# A minibinder against a Chengkuizengella transcriptional repressor

We begin with a 65-residue minibinder that rests its strands and second helix against our target, a transcriptional repressor from Chengkuizengella. Every structure and binding outcome here is a computer prediction, not a measurement.

The target sequence: MSSQLEHALKQLKTSGVRMTPQRHAILSFMLKTHTHPSVDDIFKALGDQFPNMSVATIYNNLKVFLEAGLVRELTFGDGASRFDANVDEHYHAICDDCGKIVDFHSPPLYQIEEIASEKTGFIVKHHRMEVHGTCQQCSEA

The starting binder: GNLTLALAERAAEIMRRRYAGKDPEITVEQREDGELVVTVNGNLMLLDADVSFEEAMEFIRVYIQ

Structure prediction before any mutation:
Amino acid sequence: MSSQLEHALKQLKTSGVRMTPQRHAILSFMLKTHTHPSVDDIFKALGDQFPNMSVATIYNNLKVFLEAGLVRELTFGDGASRFDANVDEHYHAICDDCGKIVDFHSPPLYQIEEIASEKTGFIVKHHRMEVHGTCQQCSEA
Amino acid sequence: GNLTLALAERAAEIMRRRYAGKDPEITVEQREDGELVVTVNGNLMLLDADVSFEEAMEFIRVYIQ
Repeated sequence: MSSQLEHALKQLKTSGVRMTPQRHAILSFMLKTHTHPSVDDIFKALGDQFPNMSVATIYNNLKVFLEAGLVRELTFGDGASRFDANVDEHYHAICDDCGKIVDFHSPPLYQIEEIASEKTGFIVKHHRMEVHGTCQQCSEA
Repeated sequence: GNLTLALAERAAEIMRRRYAGKDPEITVEQREDGELVVTVNGNLMLLDADVSFEEAMEFIRVYIQ
């Protein structure tokens, strides 16, 4: 955790990004969380430390992290964007009942890229994928 | 500003006194490459020389409360 934060801080410094207390706190939260927060989730989590910080400020800081490659934006077509500081290659499972997003690792499913290339004529460079279903907690309720 | 080790240590001392009731754990060190490293309750910060004294105190405050 600490070395991951330090690496991210140095990467931002190399990119010419000036650190502020707000930016540092958002980055630290993103790296410590094992969830995929929306801007509103971050706003609620940091409200005590920064009672006057706006959602616009949070979003602007997330855009800085996106441009630096420290986070990625997750959009699943049904709501507000969520953000993930775990940029290692992995896929997501989404609970349609409660909205929980769970990471899982798998070798890249390159067959889908081959099929897409054949069907569209694209020179396909990468893909992303998620699965939808019911999480264990919701299936047990 | 012009944040030096001495100024960062002074900022930490002021914040320890100002927030004594919270008993914050604050450390300040300077690495061999000149980098200033501040921790507050286990939260690591790397502060550049262009950080002002007042900004250093705000960085520290965030993780005390």

On the binder's third strand, L46 lies against target L9 and K10, L44 and M45 meet target H24, and N43 reaches target K32. From the second helix, F59 covers target M19, T20 and P21, while V62 touches target F50 and Y63 meets target H24. Salt bridges to the target's E6, K10, K13 and R18 complete the arrangement.

We build each candidate from the best design so far, which we call the reference, and compare the two.

## The strands and the second helix

Our first candidate is V37E+F53L. V37 sits on the second strand and F53 on the second helix, neither in steady contact with the target. Predicted affinity is lower than the reference's. The candidate has no reliable bound structure, and the contacts don't explain the loss.

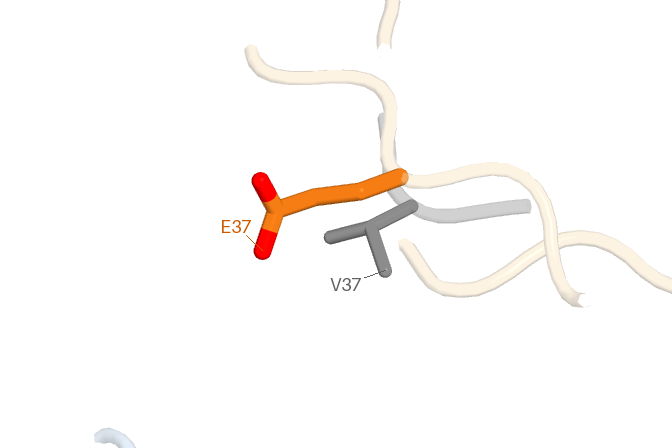
V37E, with no target residue near enough to draw; close-ups show old side chains in gray, new ones in orange and target residues in blue. Dashes in these pictures mark polar contacts in a single prediction; some don't hold up in repeat predictions, and the text doesn't count them.

Next, E55D changes a second-helix glutamate that forms a salt bridge with target R18. Introducing it decreases predicted affinity. We get no dependable view of the new contacts, but aspartate keeps the charge on a shorter side chain, so reach may matter here.

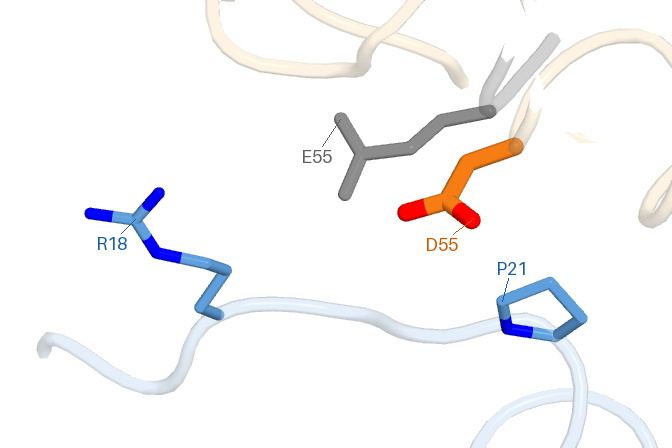
E55D, with target R18 and P21.

Now take L44H+F59A. L44 makes a backbone hydrogen bond with target H24, and F59 lies over target M19, T20 and P21. This is likely a far poorer binder than the reference, and its placement is uncertain. Removing the ring probably costs nonpolar packing, though we can't separate that from the histidine's effect.

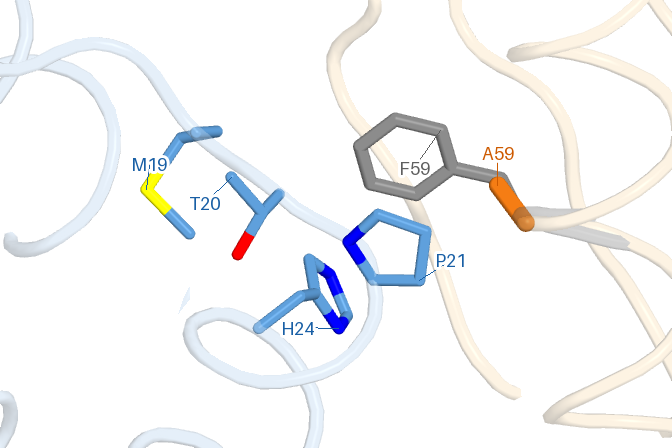
F59A laid onto the earlier design's pose, with target M19, T20, P21 and H24.

N43Y replaces a third-strand asparagine that hydrogen-bonds to target K32. Here's what it does: it raises predicted affinity. Tyrosine keeps that bond and also rests against target S28. Elsewhere, E35 gains a salt bridge to target K13, L44 meets target E6, and Y63 hydrogen-bonds to the backbone of target H24. The ring may help the whole binder settle. We carry N43Y forward in the reference.

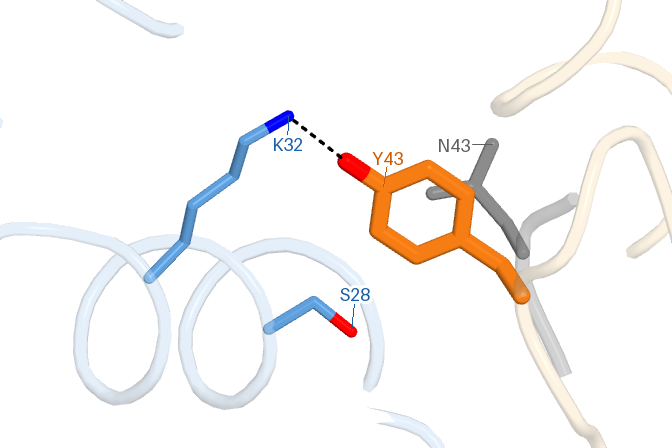
N43Y, with target S28 and K32.

F59D puts an acid in place of the ring that now touches target M19, T20, P21 and H24. The computed verdict is strongly detrimental, and no convincing complex emerges. With only this position changed, we can infer that the patch prefers a broad nonpolar face to a small charged group, which is costly to take out of water.

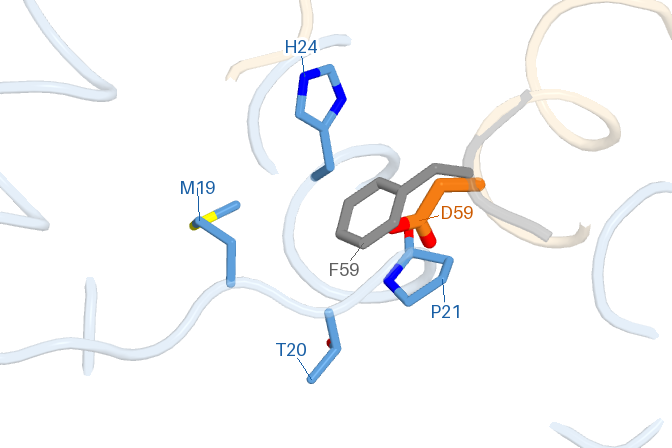
F59D laid onto the earlier design's pose, with target M19, T20, P21 and H24.

F59I+Y63H changes that same ring along with Y63, which packs against and hydrogen-bonds to target H24 and S28. Against the reference, predicted affinity is far lower. The new contacts are uncertain. Isoleucine is still hydrophobic and histidine can still hydrogen-bond, so size and shape probably matter at one or both positions.

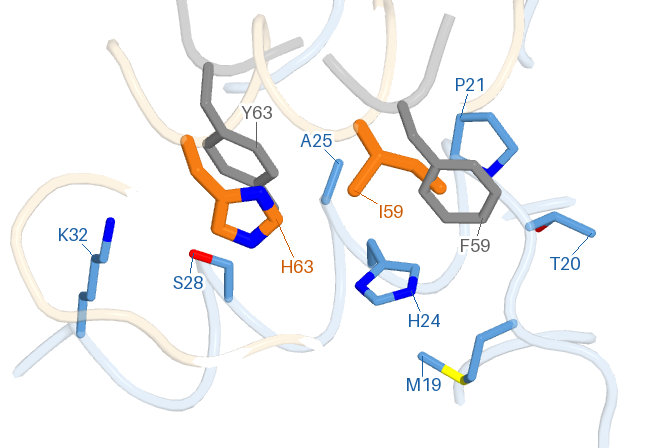
F59I+Y63H, with target M19, T20, P21, H24, A25, S28 and K32.

## The charged contacts and their neighbors

Consider R31Q+V51E. R31, on the first strand, pairs with target E6 while sitting near the like charge of target K10; V51, in a loop, just grazes target R18. Introducing the pair sharply decreases predicted affinity, leaving no trustworthy structure. Losing the salt bridge could be responsible, as could adding an acid beside the binder's own D50.

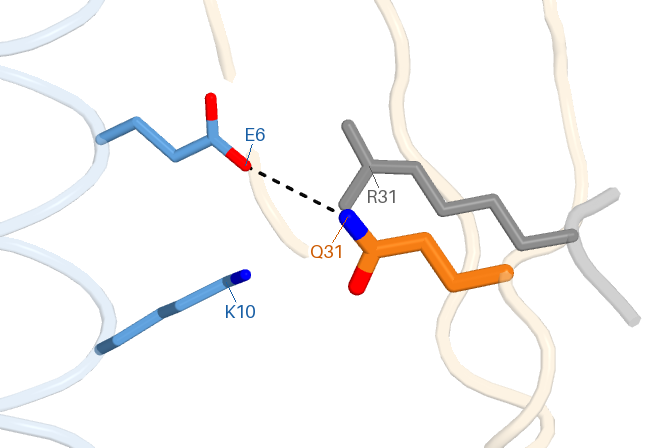
R31Q, with target E6 and K10.

G42H+F59Y alters a loop glycine that brushes target S2 and the phenylalanine lying across target M19, T20, P21 and H24. It is likely a much weaker binder than the reference. H42 finds no steady partner, while Y59 hydrogen-bonds to the backbone of target M19 and T20 and keeps most of the packing. Those contacts don't explain the drop. Burying a hydroxyl may be costly, or the loop may need glycine's flexibility.

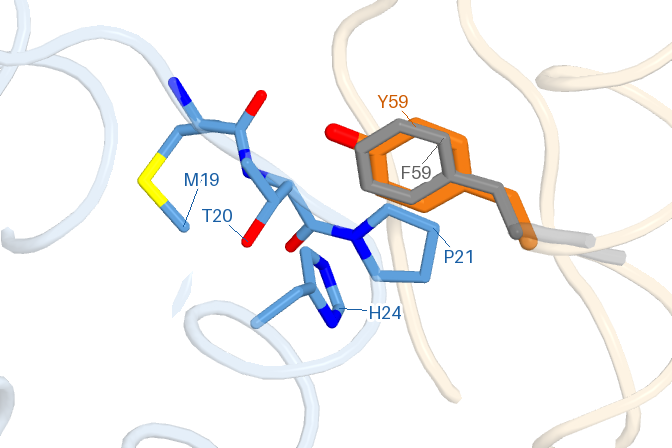
F59Y, with target M19, T20, P21 and H24.

In E35R+L46K, we change a second-strand glutamate that bridges to target K10 and K13, close to target E6, and a leucine resting on target L9 and K10. What does that do? It greatly lowers predicted affinity. We can't place the binder reliably, but both new side chains are positive, and the target's lysines plausibly repel them.

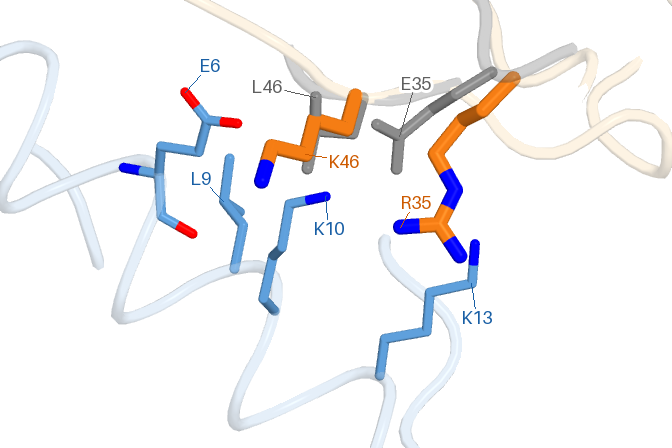
E35R+L46K laid onto the earlier design's pose, with target E6, L9, K10 and K13.

On the second helix, E55R+E58H replaces the salt-bridge partner of target R18 and a glutamate lying against target P21. The prediction comes back as highly detrimental, with no clear binding arrangement. An arginine facing target R18 is a reasonable suspect, although the histidine may contribute.

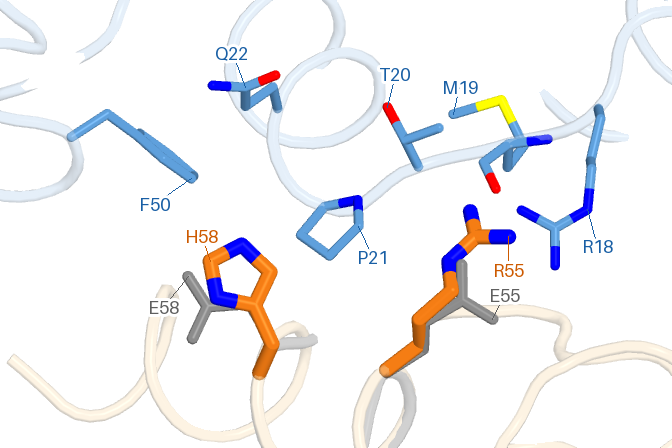
E55R+E58H laid onto the earlier design's pose, with target R18, M19, T20, P21, Q22 and F50.

## Positions away from the target

Here is V37E by itself, at a strand position with no steady target contact. Its predicted affinity is far below the reference's. The glutamate has no lasting contact either, so the interface offers no explanation. Valine suits strands well, and a charge here may disturb the binder's own fold.

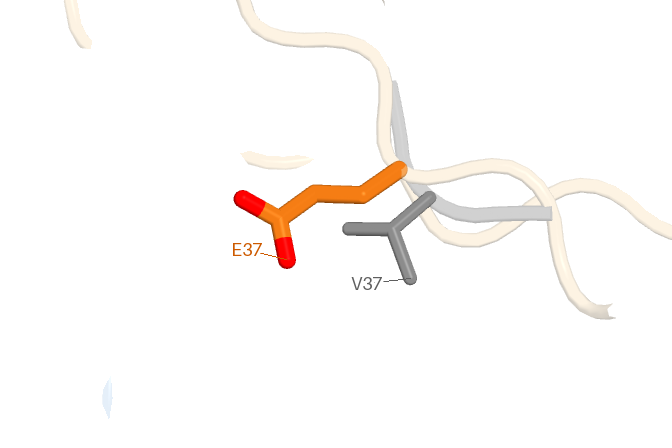
V37E, with no target residue close enough to draw.

M57E changes a second-helix methionine that also lacks a steady partner on the target. Introducing it leaves predicted affinity about unchanged, and we keep the reference. E57 likewise makes no stable contact. Tolerance for a new charge presumably depends on a residue's surroundings within the binder.

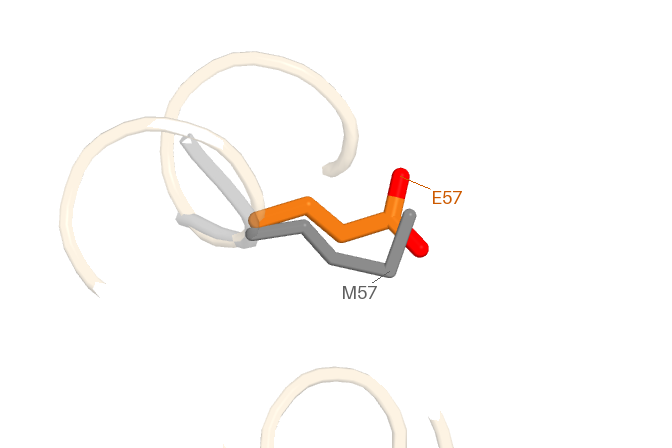
M57E, with no target residue close enough to draw.

## Around the target's R18 and H24

E55Y+Y63S replaces the glutamate paired with target R18 and the tyrosine that engages target H24 and S28. We expect this candidate to bind far more poorly than the reference. Its contacts are unresolved, but tyrosine cannot supply the negative charge and serine cannot fill a ring's space, so either loss could matter.

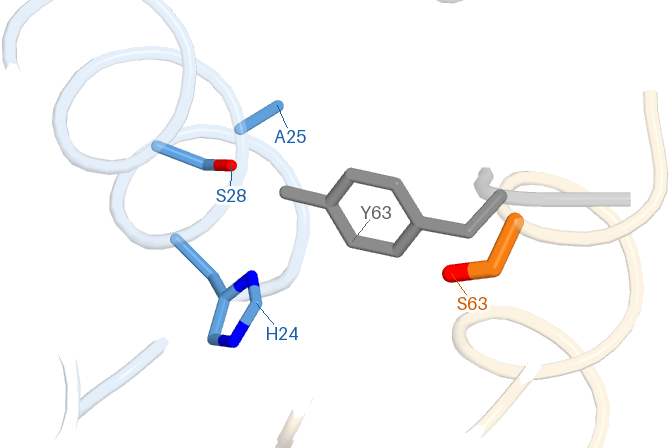
Y63S, with target H24, A25 and S28.

On the third strand we have L44I+L46H. L44 touches target E6 and makes its backbone bond with target H24, while L46 leans on target L9 and K10. The effect is to lower predicted affinity steeply, without a dependable structure. A polar histidine may sit poorly against target L9, though the isoleucine isn't tested alone.

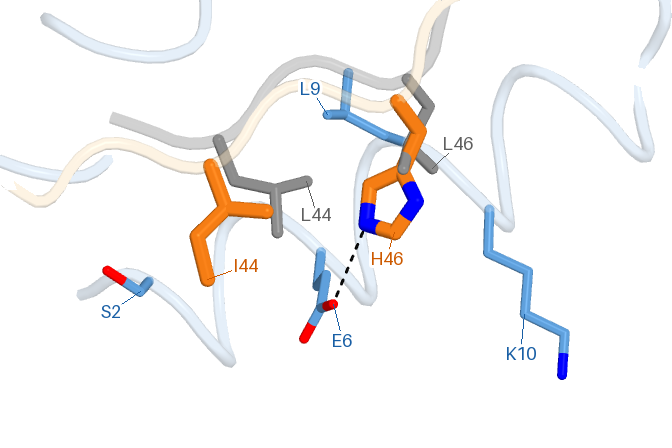
L44I+L46H, with target S2, E6, L9 and K10.

E35S+D48E involves the acids facing the target's lysines: E35 pairs with target K10 and K13, and the loop residue D48 with target K13. The modelled verdict is severely detrimental, and the binding geometry is unclear. Serine gives up a charge, and a longer acid at position 48 may fail to compensate or may itself fit badly.

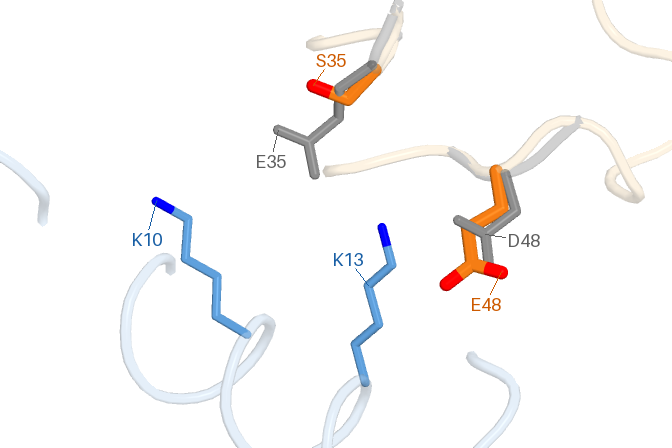
E35S+D48E, with target K10 and K13.

Now V51Y+E58A. V51 makes only glancing contact with target R18, and E58 rests on target P21. Relative to the reference, predicted affinity is higher. Y51 lies along target R18 and hydrogen-bonds to the backbone of target M19. A58 hardly reaches target P21, which V62 now packs against.

Meanwhile, D50 loses its salt bridge to target R18, and R61 its hydrogen bond to the backbone of target Q49. The new packing may outweigh those losses, but we can't credit either mutation alone. Both join the reference.

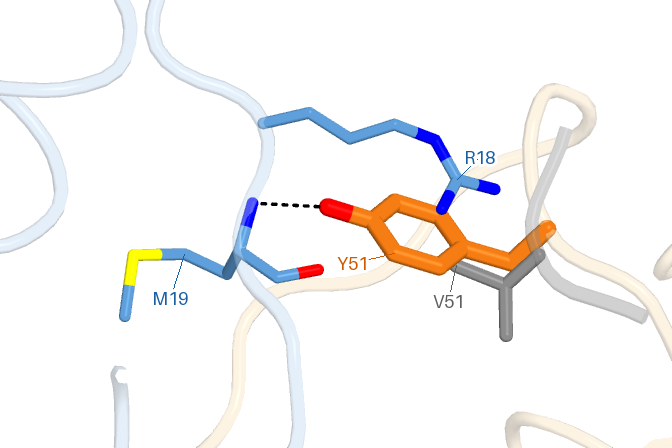
V51Y, with target R18 and M19.

## The third strand against the target's first helix

L44F swaps in a ring for the leucine that touches target E6 and makes a backbone bond with target H24. Introducing it greatly decreases predicted affinity. Yet F44 keeps the bond and contacts target L5, E6 and L9, so the contacts alone don't account for this. The ring may be too bulky for the surfaces to meet comfortably.

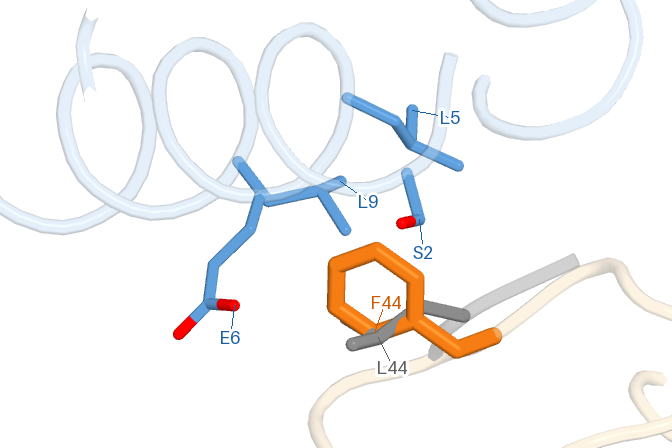
L44F, with target S2, L5, E6 and L9.

E9R+L44V changes that same leucine, next to target E6, plus the binder's E9, a first-helix residue without steady target contact. This is likely a better binder than the reference. The binder's R9 stays uninvolved, while V44 meets target L5 and E6 and retains the backbone bond, and L46 gains contact with target E6. A compact, strand-favoring valine may allow a closer fit, though the arginine could help indirectly. We carry both forward.

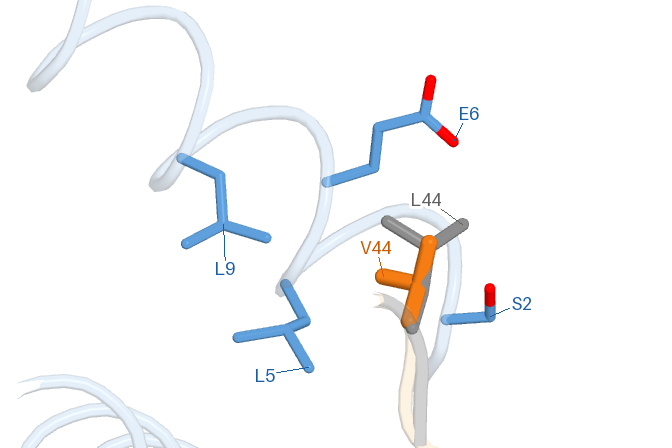
L44V, with target S2, L5, E6 and L9.

V44M+L46N replaces the valine on target L5 and E6 and the leucine on target E6, L9 and K10. Here's what the pair does: it lowers predicted affinity by a wide margin. No reliable complex shows us why. Methionine may be too long, or asparagine too polar for this patch.

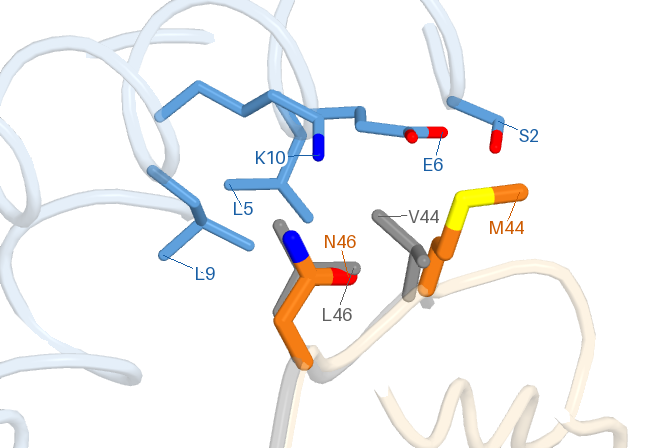
V44M+L46N laid onto the earlier design's pose, with target S2, L5, E6, L9 and K10.

## The whole interface

Our best design overall carries E9R+N43Y+L44V+V51Y+E58A. It is predicted to bind far better than the start, and its interface is modelled with confidence.

Its sequence: GNLTLALARRAAEIMRRRYAGKDPEITVEQREDGELVVTVNGYVMLLDADYSFEEAMAFIRVYIQ

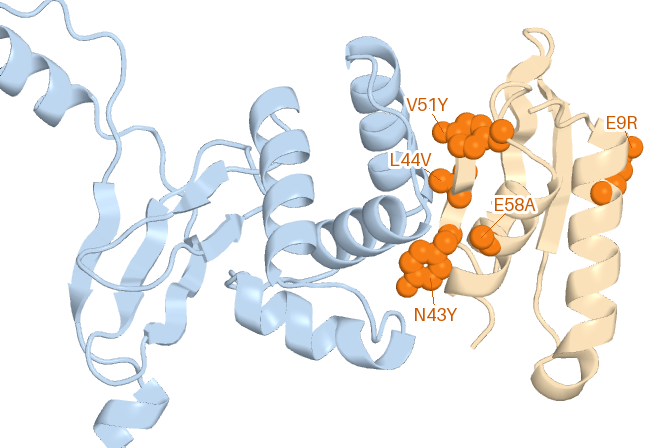
The final complex, with the target in pale blue, the binder in pale orange and side chains that differ from the start as orange spheres.

So what does this target want? The predictions favor aromatic side chains along its stretch from R18 to K32. The binder's F59 covers target M19, T20, P21 and H24, while tyrosines combine packing with hydrogen bonds: Y43 at target S28 and K32, Y51 at target R18 and M19, and Y63 at target H24 and S28. Among the mutations we keep, only N43Y shows its predicted benefit in isolation.

Against the target's first helix, the predictions favor modest nonpolar side chains, with valine at binder position 44 and leucine at 46. They also favor keeping complementary charges: R31 for target E6, E35 and D48 for the nearby target lysines, and a full-length glutamate at 55 for target R18. Much of that evidence comes from paired mutations.

The single mutations tell us most clearly what to avoid in the binder: an acid in place of F59, a bulky ring at 44, a shortened acid at 55, and an acid at 37, even though that position makes no steady contact with the target.